# Single-residue variants of a nanobody against a PepSY-type protein

The target is a peptidase propeptide and YPEB domain-containing protein from Gammaproteobacteria.

Target sequence: MKKLIAISCITGLTLTSASAFADNISTEKTTLLVEQGIIMPLETLEEKALAIKPGQITDRDLEQDDGRYEYELDIRQEDGRKWDITLDASSGEAIKIELDD

Starting nanobody, numbered sequentially along the chain: QVQLVQSGGGLVQAGGSLRLSCAASVRLSDSYLVGWYRQAPGKQRELVADILGDEVIYYADSGKGRFTISRDNAKNTVYLQMNRLKPEDTAVYYCHAVDLAGPADGAWGQGTQVTVSS

Folding the sequences together gives this model.
């Protein structure tokens, strides 16, 4: 439960953290997308991202891009390095893996 | 179910070389991300290098210029060539593989000790 409810990039200091809201999908819509089988459960996507780069998820964000749902995750590894991982939310396929300098 | 079997570690004097091998039980398609991690006693686990298909994604600064990751598709094996070894490279080295296509879990090799004496 804990990881899926922490689409926490929405909760900035103010509701005007526009970049966090511009492409974000509400928690309510996310639940419907999972129930309808349009996307995988977020926990499953998070497990995939952690399999790619073991560590701690420090941010997560579900977005829609050109008709595709993408799950973006920031992971900090034990050695302190951060990785940005983007998964296709319907298939779990990794679209992007980038070192976050 | 990918199984990874490691070989090639051991004891070597500073300045020497070792090649670590990580052989997979299944064909490593171009969608597999394969990497080497290491953990020295009392230290956090560190990503050393990884490769996606034949494309290197990352080298850690600690080994950059001395370590080379490569893949031999005919042998279904990924290598870490370690040159000019230093006592600081002493650690257990683990290979790790995950198929980026779809939701498959990652797999870890059993670990191999590398000991670099001064």
């Amino acid at each position: 439960m804990k990881k899926l409810i922490a689409i926490s990039c929405i909760t900035g200091l103010t509701l005007t953290s526009a970049s966090a809201f511009a492409d974000n999908i509400s928690t309510e819509k996310t639940t419907l997308l999972v129930e309808q089988g349009i996307i995988m459960p977020l926990e499953t996507l998070e497990e995939k991202a952690l399999a790619i780069k073991p560590g701690q998820i420090t941010d997560r964000d579900l977005e829609q891009d050109d008709g595709r749902y993408e799950y973006e995750l920031d992971i900090r590894q034990e050695d302190g390095r951060k990785w940005d991982i983007t998964l296709d939310a319907s298939s779990g396929e990794a679209i992007k893996i980038e070192l976050d300098d | 179910q990918v199984q990874l079997v490691q070989s090639g570690g051991g004891l070597v004097q500073a300045g020497g070389s070792l090649r670590l091998s990580c052989a997979a039980s299944v064909r490593l398609s171009d969608s597999y991300l394969v990497g080497w991690y290491r953990q020295a006693p009392g230290k956090q686990r560190e990503l050393v290098a990884d490769i996606l298909g034949d494309e290197v994604i990352y080298y850690a600064d600690s080994g950059k210029g001395r370590f080379t990751i490569s893949r031999d598709n005919a042998k279904n094996t990924v290598y870490l060539q370690m040159n000019r070894l230093k006592p600081e490279d002493t650690a257990v080295y683990y290979c790790h593989a995950v198929d980026l296509a779809g939701p498959a879990d990652g797999a870890w090799g059993q670990g191999t000790q590398v000991t670099v004496s001064s």

All structures and binding outcomes here are computed predictions, and none is an experimental measurement.

(1) The edit p.Ala104Glu replaces a CDR3 alanine that grazes target Lys48. For this variant, predicted affinity relative to the parent sequence falls sharply. No reliable binding geometry emerges. An acid beside a lysine looks attractive, but the longer, charged side chain may not fit here.

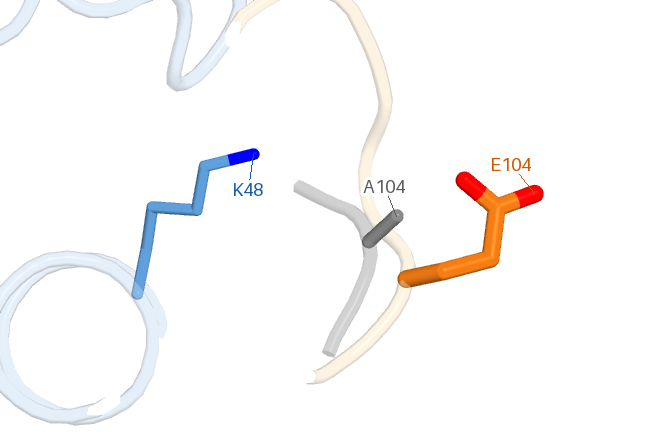
Overlay of p.Ala104Glu on the parent pose near target Lys48, with the old side chain gray, the new one orange and target residues blue. The close-ups each come from a single predicted structure, whose polar contacts are dashed; the text follows the consensus of the predictions, so the two can differ.

(2) In CDR1, p.Leu33Arg changes a leucine in light contact with target Ile52, Lys53 and Ile97. Should the binder carry this edit, its affinity is expected to drop steeply. The complex can no longer be modelled with confidence, perhaps because a positive charge suits neither the two isoleucines nor the lysine.

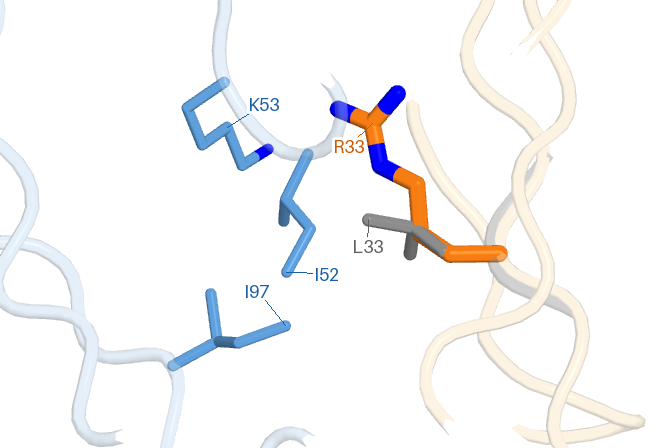
Overlay of p.Leu33Arg on the parent pose, with target Ile52, Lys53 and Ile97.

(3) The edit p.His96Val removes a CDR3 histidine that hydrogen-bonds to the backbone of target Ala51. Computed against the parent sequence, the outcome is strongly negative for binding. The binder's placement becomes uncertain. Valine's side chain cannot form a hydrogen bond, which may contribute.

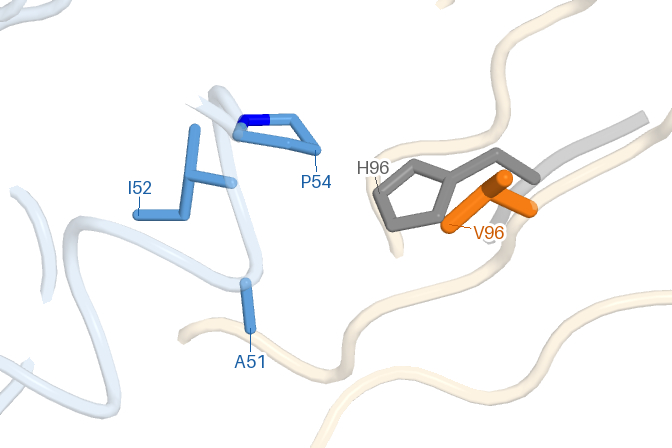
Close-up of p.His96Val with target Ala51, Ile52 and Pro54.

(4) The edit p.Leu100Glu alters a CDR3 leucine that rests against target Ile52, Ala94 and Ile97 and shares a main-chain hydrogen bond with Ala94. In terms of predicted binding, it makes the binder far inferior to the parent sequence. No dependable complex results, probably because burying a carboxylate among nonpolar residues is costly.

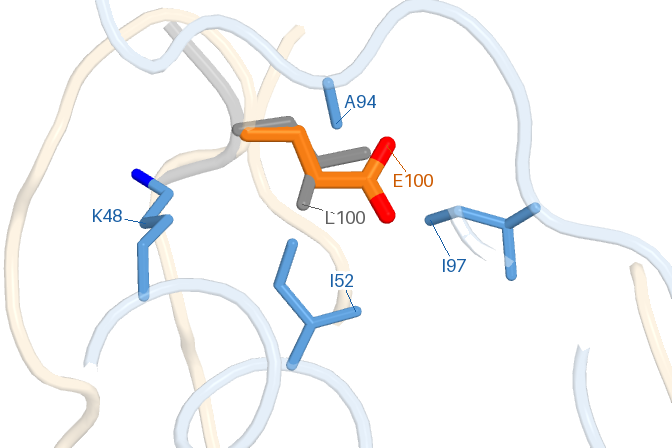
Overlay of p.Leu100Glu on the parent pose, with target Lys48, Ile52, Ala94 and Ile97.

(5) In CDR2, p.Tyr58Glu replaces a tyrosine that hydrogen-bonds to target Arg81 and lies against Arg81, Trp83 and Leu99. With this edit applied, predicted binding is greatly reduced, and the orientation on the target is unresolved. Glutamate could pair with arginine in principle, but that apparently cannot replace the ring's packing.

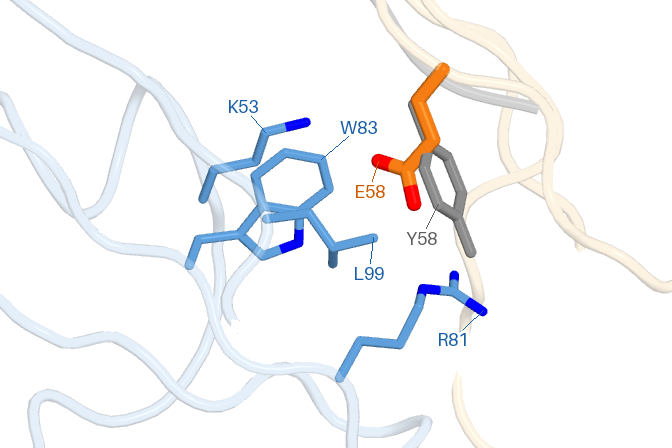
Overlay of p.Tyr58Glu on the parent pose, with target Lys53, Arg81, Trp83 and Leu99.

(6) The edit p.Tyr58Trp puts a larger aromatic in place of the same tyrosine, beside target Arg81, Trp83 and Leu99. For this variant, modelled affinity falls far below that of the parent sequence, and no trustworthy arrangement is found. Together with the glutamate result, this suggests that the site depends on tyrosine's particular ring size and hydroxyl.

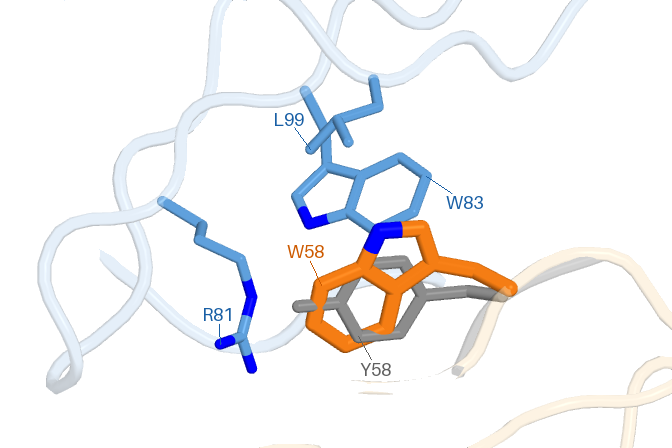
Overlay of p.Tyr58Trp on the parent pose, with target Arg81, Trp83 and Leu99.

(7) The edit p.Ile57Arg changes the neighboring CDR2 isoleucine, which only brushes target Trp83. Should the binder carry it, affinity is predicted to fall markedly. The docking becomes unreliable. So slight a contact hardly explains the loss, although a new positive charge near target Lys53 may be unfavorable.

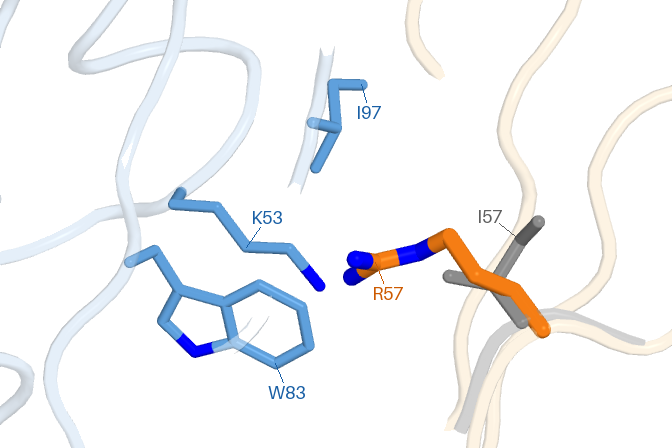
Overlay of p.Ile57Arg on the parent pose, with target Lys53, Trp83 and Ile97.

(8) The edit p.Leu100Trp enlarges the CDR3 residue seated among target Ile52, Ala94 and Ile97. The computed comparison with the parent sequence is heavily negative for binding, with no well-defined complex. Since both a charged and a bulky replacement fare poorly, this patch seems to need a nonpolar side chain of about leucine's size.

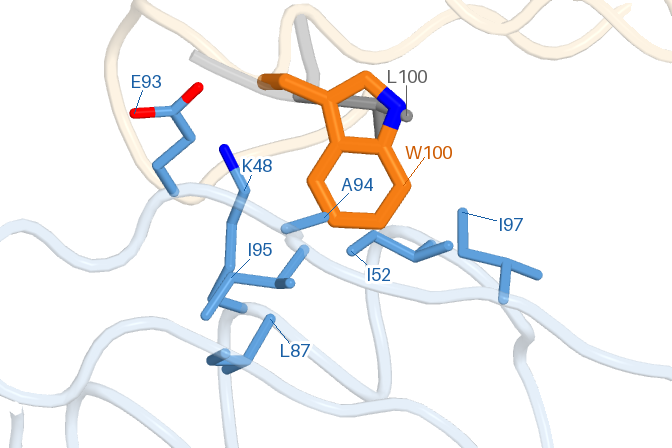
Overlay of p.Leu100Trp on the parent pose, with nearby target residues including Ile52, Ala94 and Ile97.

(9) The edit p.His96Gln offers an amide in place of the histidine bonded to the backbone of target Ala51. In predicted binding, the variant is much inferior to the parent sequence. It cannot be positioned with any certainty. Glutamine can donate a hydrogen bond, so the ring's shape and rigidity probably matter as well.

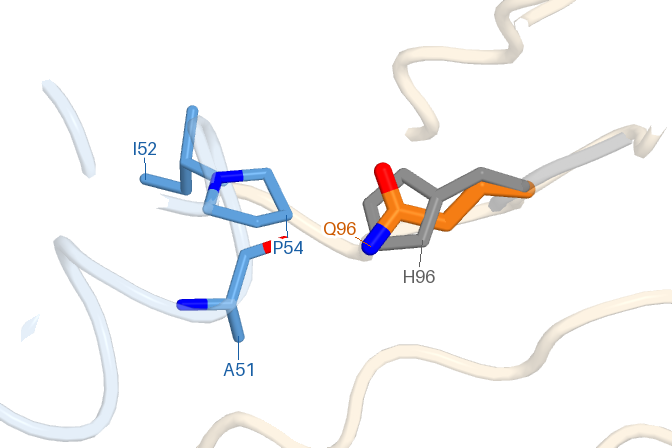
Overlay of p.His96Gln on the parent pose, with target Ala51, Ile52 and Pro54.

(10) In CDR3, p.Asp99Ser replaces an aspartate whose backbone hydrogen-bonds to target Lys48. With this edit applied, predicted binding is enhanced, and the variant becomes the parent sequence. Ser99 keeps the same backbone bond, so its contacts do not explain the gain. A small, neutral side chain may simply suit the loop's conformation better.

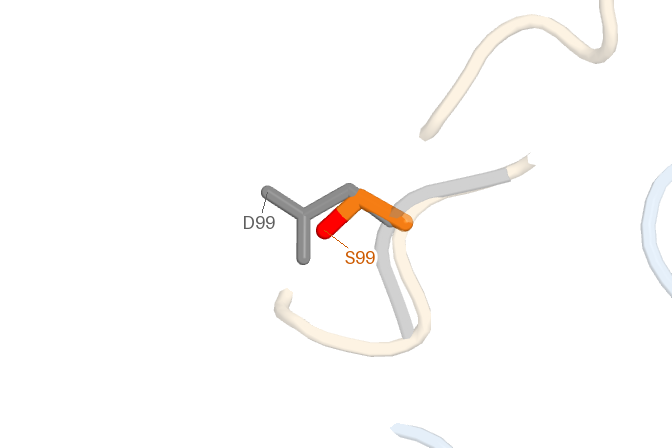
Close-up of p.Asp99Ser, with no target residue near enough to be drawn.

(11) The edit p.Ala101Gly removes the methyl group of a CDR3 alanine at the fringe of target Lys48 and Glu93. For this variant, predicted affinity drops sharply relative to the Ser99 parent sequence. No convincing binding mode remains. Little direct contact is at stake, so glycine's added flexibility is the likelier cause.

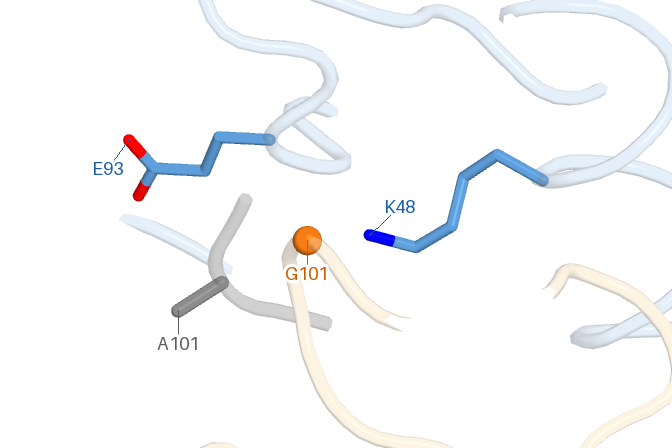
Overlay of p.Ala101Gly on the parent pose, with target Lys48 and Glu93.

(12) The edit p.Val98Ile adds one carbon to a CDR3 valine nestled against target Ala51 and Ile52. Should the binder carry it, affinity is expected to fall substantially. Ile98 keeps both contacts and also reaches target Lys48, so wider contact does not translate into a better design. The extra bulk may crowd the loop against the target helix.

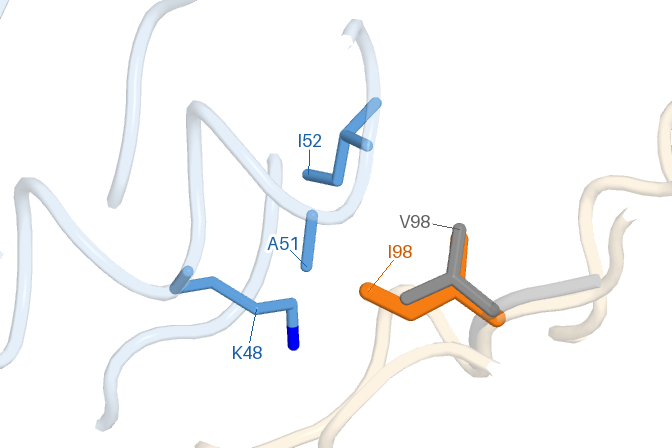
Close-up of p.Val98Ile with target Lys48, Ala51 and Ile52.

(13) The edit p.His96Trp replaces the histidine that, in the current parent sequence, bonds to the backbone of target Ala51 and leans on Pro54. The computed outcome is strongly negative for binding, and the modelled complex is unreliable. Tryptophan retains an aromatic ring and an NH donor, but it is probably too large to present them in the same way.

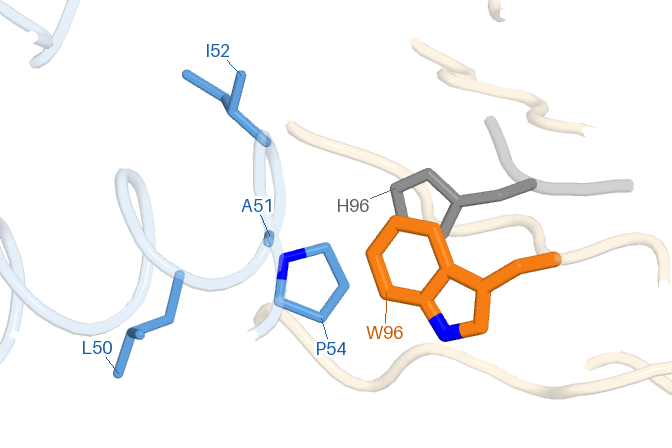
Close-up of p.His96Trp with target Leu50, Ala51, Ile52 and Pro54.

(14) The edit p.Val98Ala trims the valine that contacts target Ala51 and Ile52. In terms of predicted binding, it makes the binder superior to the parent sequence, and it is carried forward alongside Ser99. Ala98 packs against Ile52 alone, while the backbone of binder Ala101 gains a hydrogen bond to target Lys48. Less bulk plausibly lets the loop settle around that lysine, consistent with the opposite effect of isoleucine.

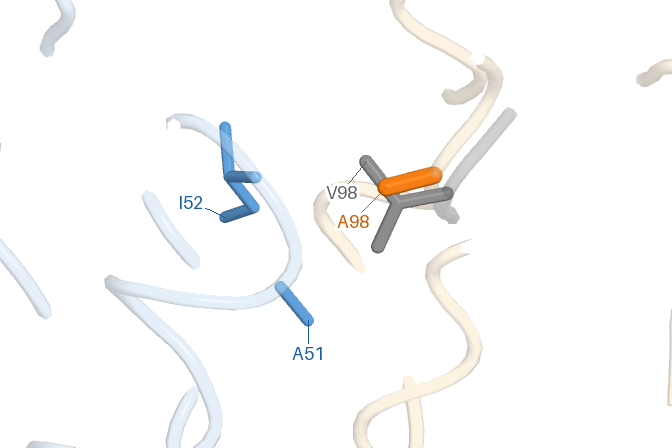
Close-up of p.Val98Ala with target Ala51 and Ile52.

(15) The edit p.His96Met places a flexible, nonpolar side chain where histidine meets the target's Ala51 backbone and Pro54. With it applied, predicted binding is severely reduced, and the binder has no clear placement. Like valine, glutamine and tryptophan, methionine presumably cannot combine a compact ring with a well-aimed hydrogen bond.

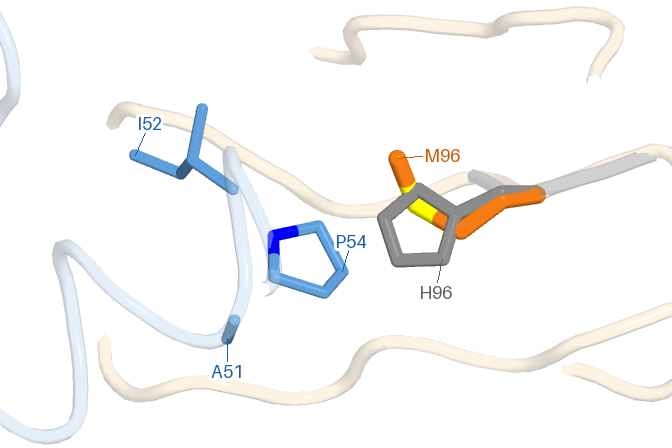
Overlay of p.His96Met on the parent pose, with target Ala51, Ile52 and Pro54.

(16) The edit p.Ala101Gly is now made in the Ala98 background, where the backbone of binder Ala101 bonds to target Lys48. For this variant, modelled affinity falls steeply relative to the parent sequence, again without a credible complex. Glycine has the backbone atoms needed for that bond, so both results point to alanine restraining the loop.

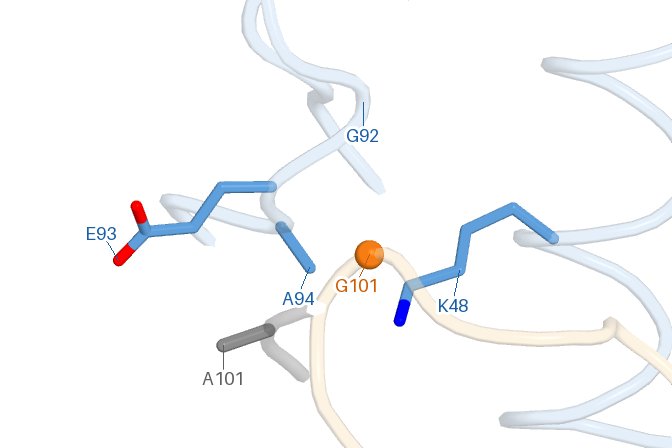
Overlay of p.Ala101Gly on the parent pose, with target Lys48, Gly92, Glu93 and Ala94.

(17) The edit p.Ala104Phe enlarges a CDR3 alanine that now sits against target Lys48. Should the binder carry it, affinity is predicted to fall. Phe104 makes only glancing contact with target Lys48 and Ala51. As with glutamate, a larger side chain seems unable to tuck in beside the lysine.

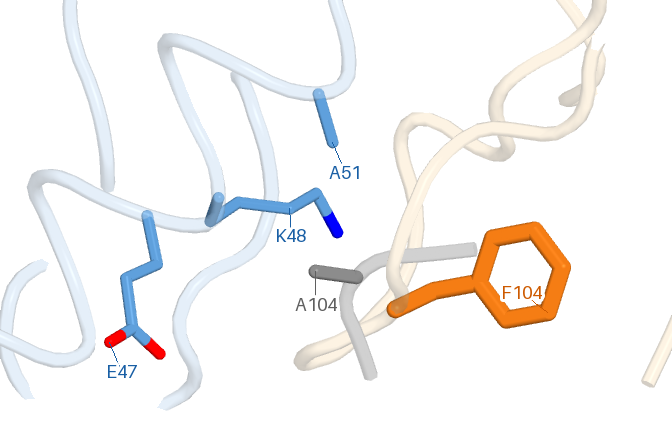
Close-up of p.Ala104Phe with target Glu47, Lys48 and Ala51.

The best design overall is p.Val98Ala+p.Asp99Ser. It has a confidently modelled interface and is predicted to bind far better than the starting nanobody.

Final sequence: QVQLVQSGGGLVQAGGSLRLSCAASVRLSDSYLVGWYRQAPGKQRELVADILGDEVIYYADSGKGRFTISRDNAKNTVYLQMNRLKPEDTAVYYCHAASLAGPADGAWGQGTQVTVSS

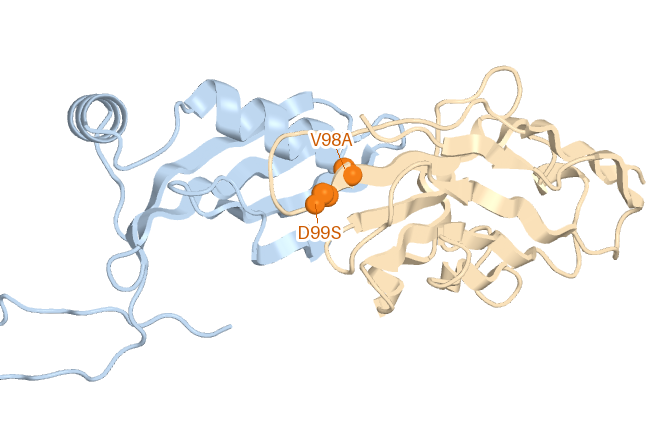
The final complex, with the target pale blue, the binder pale orange and the side chains changed by p.Val98Ala+p.Asp99Ser as orange spheres.

For this target, the predictions favor a CDR3 loop whose backbone, from Ser99 to Gly102, hydrogen-bonds to target Lys48. Small side chains suit it: alanine at binder positions 98, 101 and 104, and serine at 99. Binder Leu100 supplies a medium-sized nonpolar anchor against target Ile52, Ala94 and Ile97. Binder His96 bonds to the target's Ala51 backbone and packs against Pro54, while binder Tyr58 bonds to target Arg81 and covers Trp83 and Leu99. None of the replacements tried at these three anchors is tolerated.

The remaining contacts include a salt bridge from binder Asp50 to target Lys53, binder Trp108 against target Pro54, and framework residues Tyr37 and Gln44 to Leu47 along target Gln77 to Asp79 and Trp83. These positions are unedited, so their side-chain preferences are untested.

The predictions disfavor added bulk at binder positions 58, 96, 98, 100 and 104, and glycine at 101. They also argue against arginine in place of the nonpolar residues at 33 and 57, and against glutamate at 58, 100 or 104, even where a basic target residue lies nearby.